The starting design was a nanobody modelled against the chemotaxis protein CheW from Xanthomonas perforans. It sat with CDR2 lying across the target's strands and a neighbouring helix, while CDR1 and CDR3 added contacts around that centre. All structures and binding effects described here were computed, and none was measured.

Target sequence: LDVMPGDADVAAQYLTFQLDGETFATSILGIREIIQYRAPTPVPSMPDCVRGVINLRGAVVPVVDLQSRLGRADSTIGKRSCIVIVASEQAQGTQVIGVLVDAVNAVIEQAEQDIEAA

Starting nanobody: QVQLVESGGGSVQAGGSLRLSCAASGSVFSIAELGWYRQAPGKQRELVAAIFFNLLFKYADFVKGRFTISRDNAKNTVYLQMNSLKPEDTAVYYCKARITRDIGDPEEYDYWGQGTQVTVSS

The two are predicted to dock like this:
Amino acid sequence: LDVMPGDADVAAQYLTFQLDGETFATSILGIREIIQYRAPTPVPSMPDCVRGVINLRGAVVPVVDLQSRLGRADSTIGKRSCIVIVASEQAQGTQVIGVLVDAVNAVIEQAEQDIEAA
Amino acid sequence: QVQLVESGGGSVQAGGSLRLSCAASGSVFSIAELGWYRQAPGKQRELVAAIFFNLLFKYADFVKGRFTISRDNAKNTVYLQMNSLKPEDTAVYYCKARITRDIGDPEEYDYWGQGTQVTVSS
């Protein structure tokens, strides 16, 4: 498929990634960097999907686990686990977050089908 | 408070297409999730497609490239384009939004639309 939501609004390329066998996609324009996994510092009272925070050059960045957001068990951390640092555009401005992934296999030329791991 | 209004459901023959729309109104700080779930009679509600944090896309495995989720940035509207419909896609489709003050804020609020029926005939 067209991972791209359609191409209605989007001609951008996407990075696809895996988390516990589930495929997710994001626009490469939102990616700031990809770093090797390092255990986030847990913060009490954070939502289930937030594993904790990391310090990225002085900024506090929440690390989210999307499997937890889907109501599933927390993702397993493996030797290839990475954190993809992305910029989330919200009504109040941009928030930088880290996204836990099992592995990133290289930049994926999003040909229009790469988001359809469905 | 956020209200979600779905539209676009209906009846269609197998192989056909439908486009669902969900307009969100109200005050929103951050959108942690915006997407579509469905529930067939006698089954549990299941994810169809969602956009997390306005940038991360997930489709259920059963979609197999047939459905596309998208947003209209100007209208606070999310769409589900459904192509190559099959009888097993028959269900009530619900729009969902999860809203928070900031990503990472422990206070999250889930909002669901009323649902729109999709019926696919053989």

Residues are numbered sequentially along each chain, without an antibody numbering scheme. In CDR2, Phe52, Phe53, Leu55 and Leu56 covered a largely hydrophobic surface of CheW, and the backbones of Leu55 and Phe57 hydrogen-bonded to target Thr26 and Ala25. Each step altered the template, meaning the best nanobody so far, and was compared with it.

The first step combined Phe52 to Tyr in CDR2 with Asp102 to Ala in CDR3, and the predicted effect was negative. Phe52 had rested on Leu66, Arg69 and Leu70 of the target helix. Tyrosine kept both leucines and reached target Phe24 but left Arg69, and the nanobody's Lys58 lost a hydrogen bond to target Thr23. Position 102 only grazed CheW in either form, so suspicion fell on the tyrosine. The template stayed unchanged.

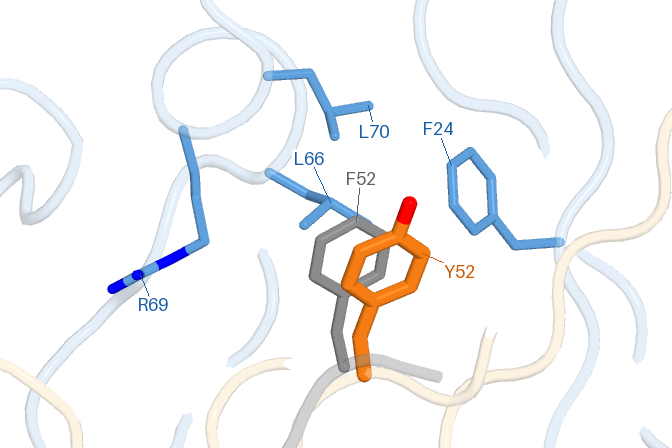
Phe52 to Tyr beside target Phe24, Leu66, Arg69 and Leu70, with the old side chain gray, the new one orange and target residues blue. Dashes in these pictures mark polar contacts in a single prediction; the text counts only contacts that most of the models share.

With Lys58 to Asn in CDR2 and Glu108 to Ala in CDR3, the modelled interaction became far weaker. Lys58 had formed a salt bridge with target Glu22, and Glu108 another with target Arg69. The variant could not be placed reliably and was dropped. Removing both charge pairs was a plausible cause, though their shares could not be separated.

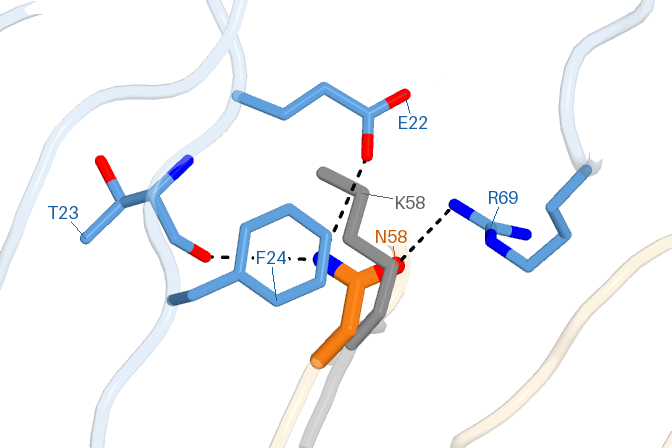
Lys58 to Asn, with target Glu22, Thr23, Phe24 and Arg69.

Lys58 to Phe, paired with Ile103 to Val in CDR3, had a strongly negative predicted effect. Lysine had donated a hydrogen bond to the backbone of target Thr23, which a phenyl ring cannot do, and valine was a carbon shorter than the isoleucine that had packed against target Gln95 and Ile97. Either could have mattered, but no dependable pose emerged, and neither was kept.

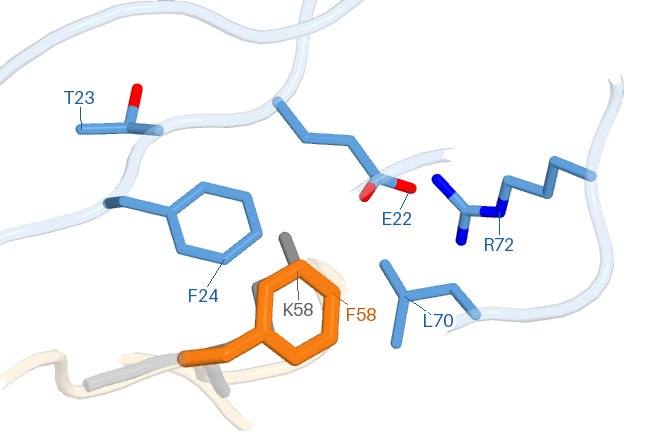
Lys58 to Phe, with target Glu22, Thr23, Phe24, Leu70 and Arg72.

The next step made Phe52 to Tyr alone, and the modelled interaction got weaker. The ring's seat on the target helix gave way to an uncertain pose. Since the only addition was a hydroxyl, the likely lesson was that this leucine-lined site had little room or no partner for a polar tip. Phe52 stayed.

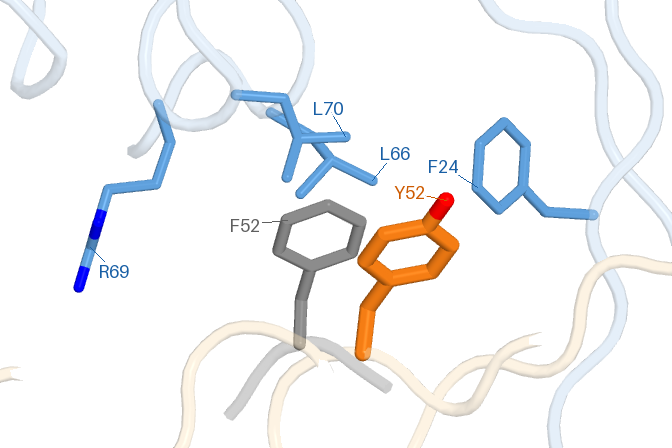
Phe52 to Tyr, with target Phe24, Leu66, Arg69 and Leu70.

Arg98 to Asp in CDR3 left the predicted interaction about the same. Arginine had placed a positive charge near target Arg69. Aspartate turned that into a salt bridge, and the nanobody's Glu33 gained another to the same residue, while its Phe53 lost contact with target Leu66. Exposed salt bridges compete with water, so their gain may have been modest or offset by the lost packing. The substitution was not adopted.

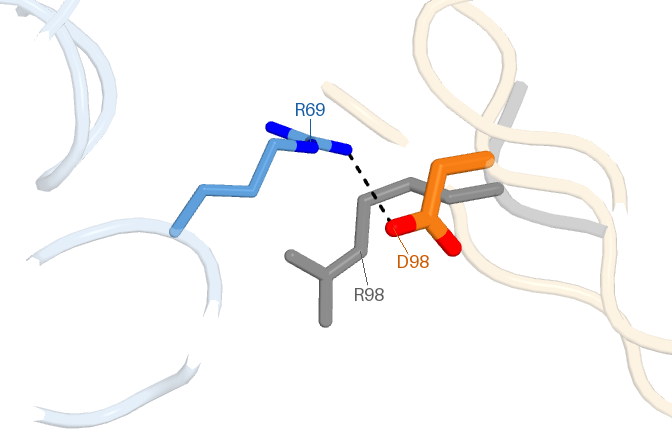
Arg98 to Asp, with target Arg69.

For Leu55 to Val in CDR2, the predicted effect was positive. Valine retained the backbone hydrogen bond to target Thr26 and the packing on Val86, but no longer reached Ser88, so added contact at this position did not explain the gain. Beta-branched side chains favor an extended backbone, and valine may have steadied the nanobody against the target strand. Val55 entered the template.

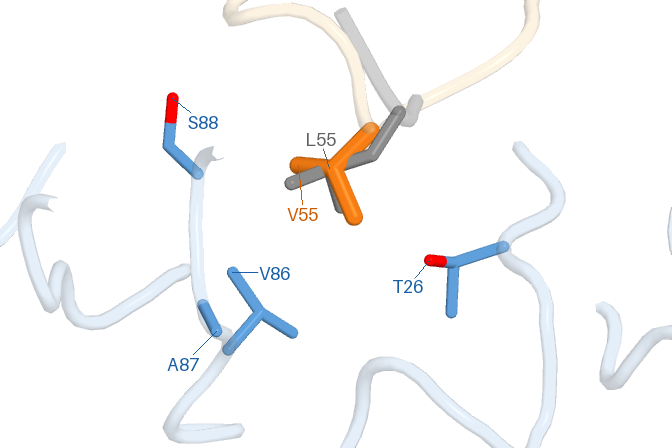
Leu55 to Val, with target Thr26, Val86, Ala87 and Ser88.

Phe53 to Ala, also in CDR2, made the modelled interaction much weaker. The ring had covered target Val64 and Ile97, while its backbone hydrogen-bonded to Ser88. Alanine could in principle still supply that bond, yet the complex had no credible pose, suggesting that the ring's hydrophobic bulk anchored the loop. Phe53 was retained.

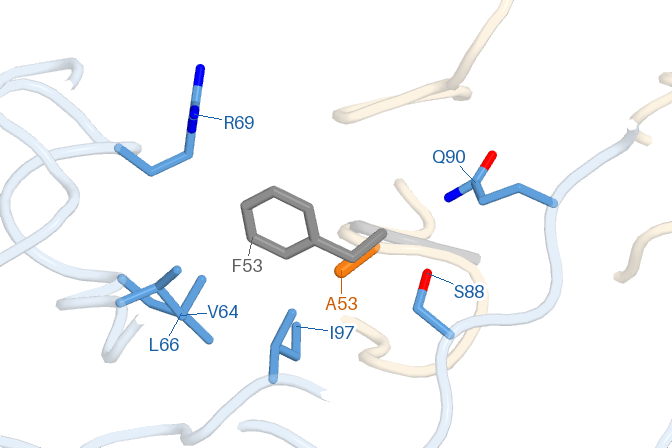
Phe53 to Ala, laid onto the earlier design's pose, with target Val64, Leu66, Arg69, Ser88, Gln90 and Ile97.

In CDR1, Ser30 to Gly had an essentially neutral predicted effect. The template's serine had touched target Gln90 and hydrogen-bonded to Gln92, whereas glycine merely brushed both. These polar contacts apparently contributed little, perhaps because water could replace them. The template kept its serine.

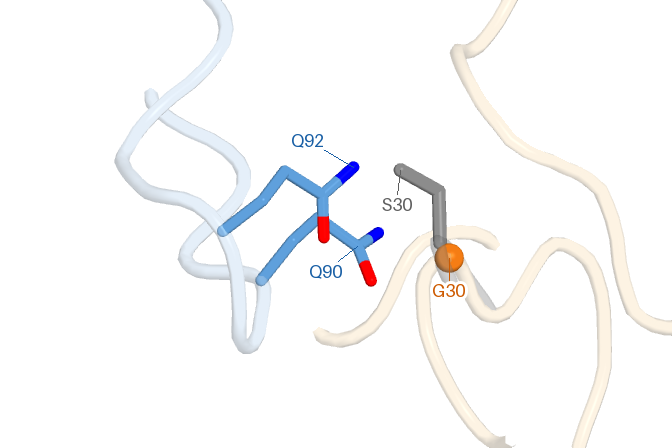
Ser30 to Gly, with target Gln90 and Gln92.

Two CDR2 substitutions, Asn54 to Gly and Lys58 to His, together produced no clear change in the modelled interaction. Glycine gave up hydrogen bonds to target Gln90 and the Glu89 backbone, and the nanobody's Val55 slipped off target Val86. Histidine replaced the salt bridge to target Glu22 with a hydrogen bond, preserved the contacts with Thr23 and Phe24, and added Leu70. A loss and a gain may have cancelled, or both may have been harmless. Neither was carried forward from this step.

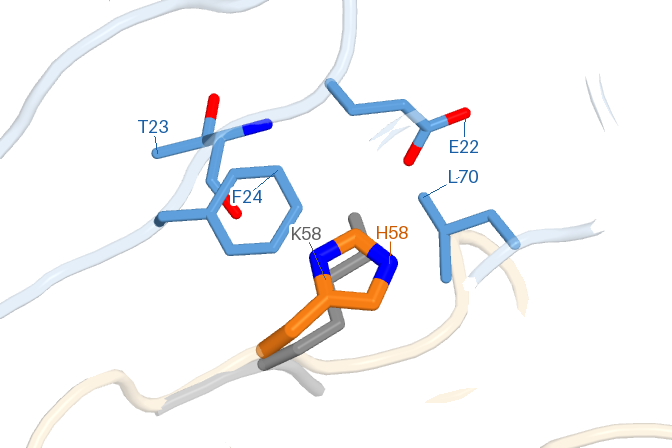
Lys58 to His, with target Glu22, Thr23, Phe24 and Leu70.

The predicted effect of Ile103 to Pro was strongly negative. Isoleucine had packed on target Gln95 and Ile97 and made a backbone hydrogen bond to Gln95, but proline held no stable contact. The nanobody shifted, its Phe53 meeting target Arg69 while its Ser30 and Arg101 lost their bonds to target Gln92. Proline's constrained backbone and missing amide hydrogen probably undid this CDR3 foothold, and it was discarded.

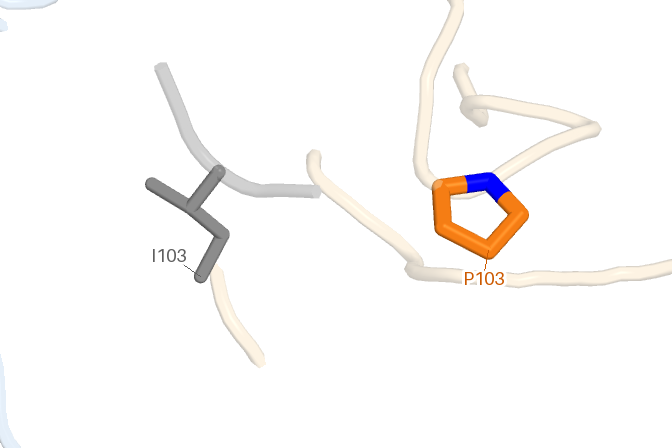
Ile103 to Pro, with the old binder laid onto the new pose and no target residue close enough to be drawn.

When Phe52 to Arg was combined with Leu56 to Phe, the modelled interaction weakened sharply. The original residues had both packed on target Leu66, with Phe52 also on Arg69 and Leu56 on Val99. The variant found no reliable placement and was set aside. Arginine may have been repelled by target Arg69, or the new ring may have crowded the leucine's site.

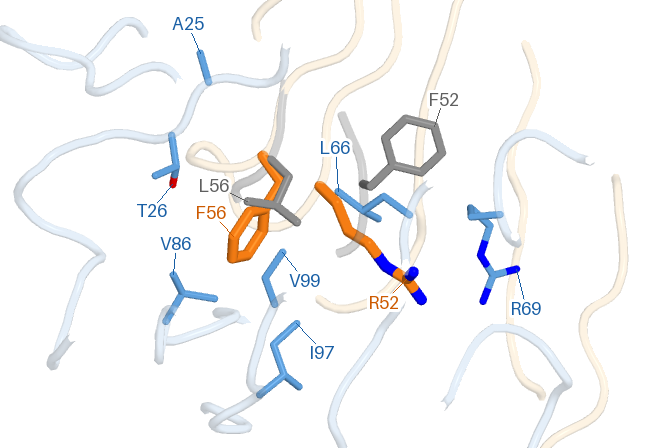
Leu56 to Phe and Phe52 to Arg, laid onto the earlier design's pose, with target Ala25, Thr26, Leu66, Arg69, Val86, Ile97 and Val99.

Leu56 to Met with Gly104 to Leu in CDR3 gave a negative predicted effect. Methionine kept target Leu66 and Val99 and added Phe17. Where glycine had skimmed a target loop, leucine packed on Met46 and nearby Pro62. However, the pose moved and the nanobody's Ile103 lost its backbone bond to target Gln95. The extra packing seemed to come at the expense of the existing fit, and the template was unchanged.

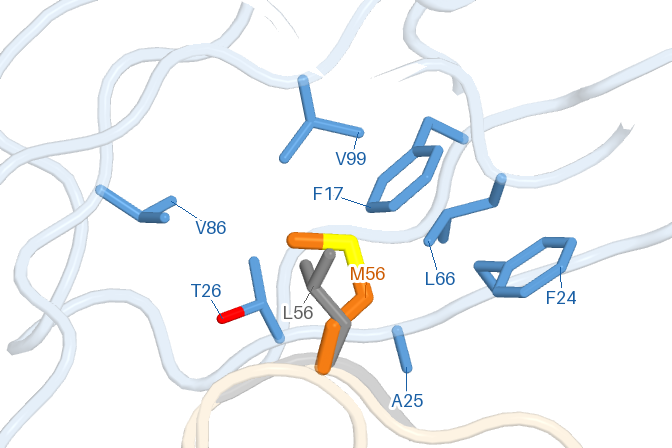
Leu56 to Met, with target Phe17, Phe24, Ala25, Thr26, Leu66, Val86 and Val99.

A far weaker modelled interaction followed Val55 to Pro with Asp105 to Gly in CDR3. Val55 had hydrogen-bonded through its backbone to target Thr26, whereas Asp105 had only grazed target Pro47. No trustworthy pose remained. Proline disrupting the strand contact was the likelier cause, although glycine could also have loosened CDR3. Both were dropped.

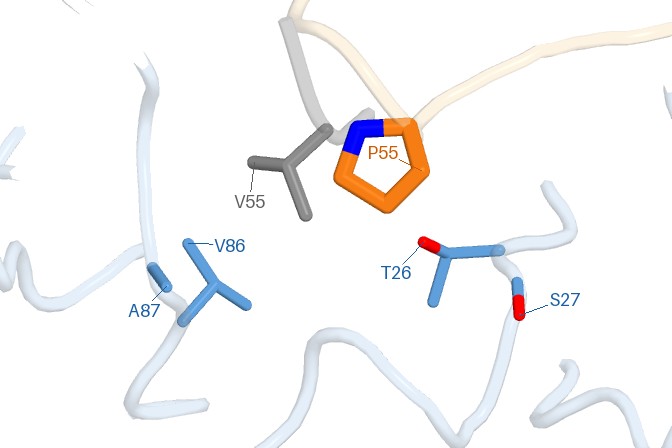
Val55 to Pro, with target Thr26, Ser27, Val86 and Ala87.

On its own, Leu56 to Asp had a large negative predicted effect. It put a carboxylate where leucine had lain against target Leu66 and Val99, and the nanobody could no longer be positioned with confidence. Burying a charge among nonpolar side chains is costly, which probably explained the result. Aspartate was not kept.

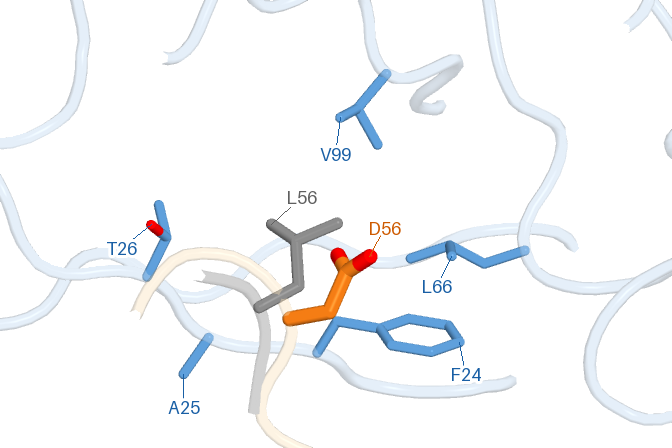
Leu56 to Asp, laid onto the earlier design's pose, with target Phe24, Ala25, Thr26, Leu66 and Val99.

With Leu56 to Ile and Lys58 to His, the modelled interaction got stronger. Isoleucine held target Leu66 and Val99 and also reached Phe17, Phe24 and Thr26, suggesting that its branching suited the pocket. Histidine again hydrogen-bonded to target Glu22 and Thr23 while packing on Phe24 and Leu70. Neither substitution was tested alone, so the credit belonged to the pair, and both joined Val55 in the template.

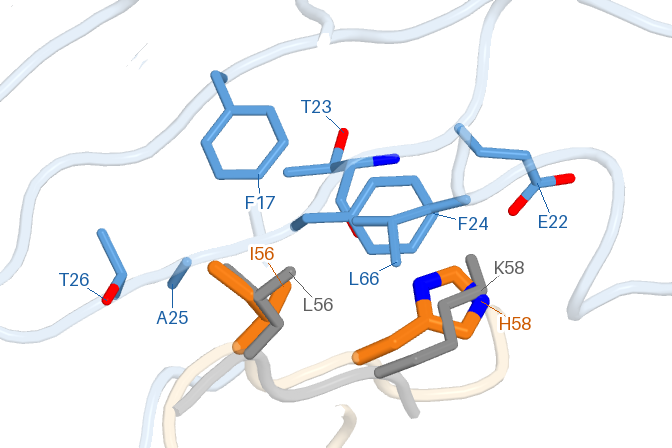
Leu56 to Ile and Lys58 to His, with target Phe17, Glu22, Thr23, Phe24, Ala25, Thr26 and Leu66.

Ile56 to Trp together with Ile103 to Thr made the modelled interaction far weaker. Tryptophan was probably too large for the pocket around target Phe17, Leu66 and Val99, and threonine offered a smaller, more polar surface to target Ile97. Without a convincing pose the two effects could not be told apart, and both isoleucines stayed.

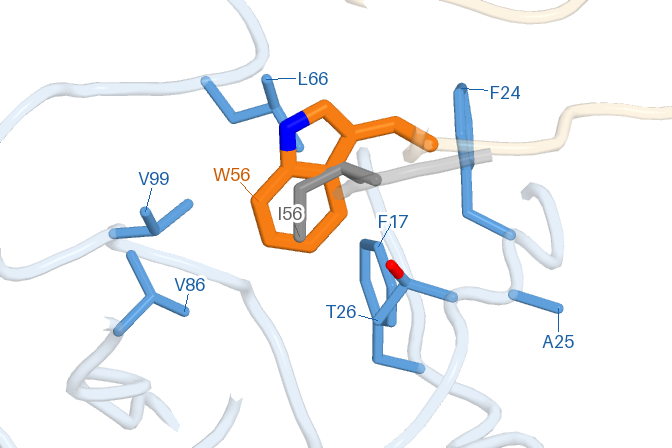
Ile56 to Trp, with target Phe17, Phe24, Ala25, Thr26, Leu66, Val86 and Val99.

For His58 to Leu with Gly104 to Gln, the predicted effect was heavily negative. The nanobody adopted a different pose, in which Leu58 lay on target Phe17, Phe24, Leu66 and Leu70 without histidine's bonds to Glu22 and Thr23. Gln104 made no lasting contact where glycine had skimmed the target's Met46 loop. Those polar bonds may have kept CDR2 in register, though glutamine could also have disturbed CDR3. The pair was discarded.

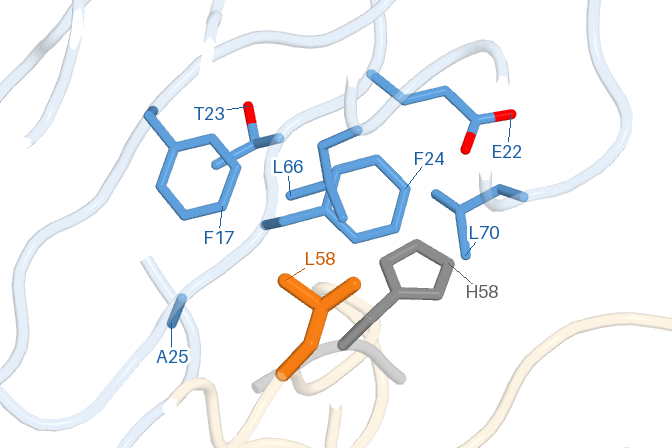
His58 to Leu, with target Phe17, Glu22, Thr23, Phe24, Ala25, Leu66 and Leu70.

Phe52 to Tyr with Phe57 to Leu, both in CDR2, weakened the modelled interaction greatly. Phe52 had bridged target Phe24 and the helix, while Phe57 had packed on target Pro5 and paired its backbone with Ala25. The variant's pose was unresolved, and it was not kept. Tyrosine had already been unfavorable alone, so leucine's share remained uncertain.

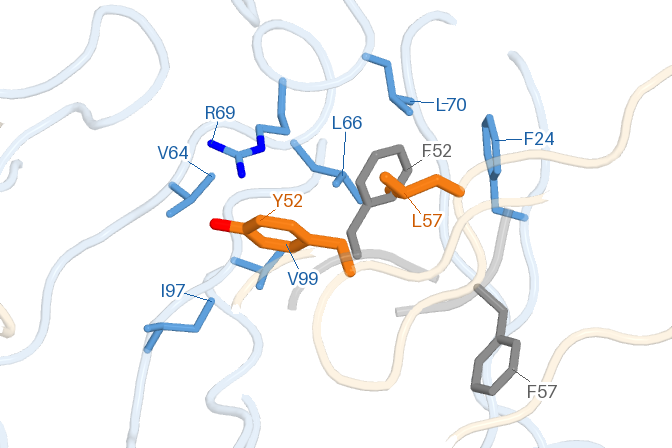
Phe52 to Tyr and Phe57 to Leu, with target Phe24, Val64, Leu66, Arg69, Leu70, Ile97 and Val99.

The best design overall carried Leu55 to Val, Leu56 to Ile and Lys58 to His. Its modelled interaction was far stronger than that of the starting nanobody, although confidence in the predicted interface was only moderate.

Final nanobody: QVQLVESGGGSVQAGGSLRLSCAASGSVFSIAELGWYRQAPGKQRELVAAIFFNVIFHYADFVKGRFTISRDNAKNTVYLQMNSLKPEDTAVYYCKARITRDIGDPEEYDYWGQGTQVTVSS

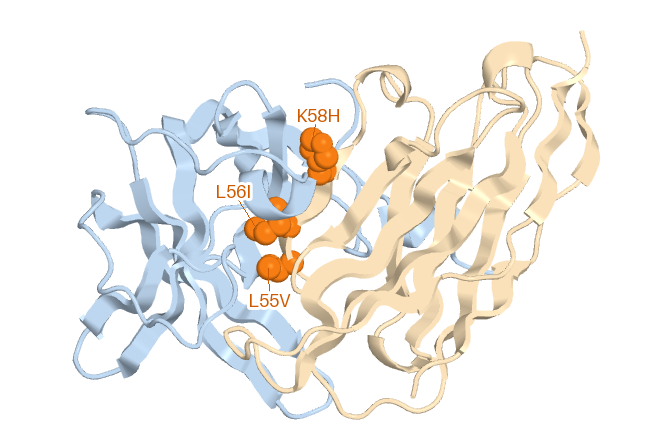
The whole final complex, with the target pale blue, the binder pale orange and the side chains that differ from the start as orange spheres.

Against this face of CheW, the predictions favored a closely fitted hydrophobic CDR2. On the nanobody, that meant phenylalanine at 52 against the target helix, another at 53 over target Val64 and Ile97, and a compact valine at 55, with the backbones of 55 and 57 bonded to the target strand. The best combination placed isoleucine at 56 in the pocket by target Phe17, Leu66 and Val99, and histidine at 58, where it could both pack and hydrogen-bond to target Glu22 and Thr23. In CDR3, isoleucine at 103 was favored against target Gln95 and Ile97, while the substitutions at 30 and 98 made little difference.

The predictions argued against a hydroxyl on the ring at 52, loss of the ring at 53, an acidic side chain at 56 and proline at 103. More tentatively, because these came only in pairs, they disfavored arginine at 52, proline at 55, aromatics at 56, asparagine or purely nonpolar side chains at 58, and larger residues in place of Gly104.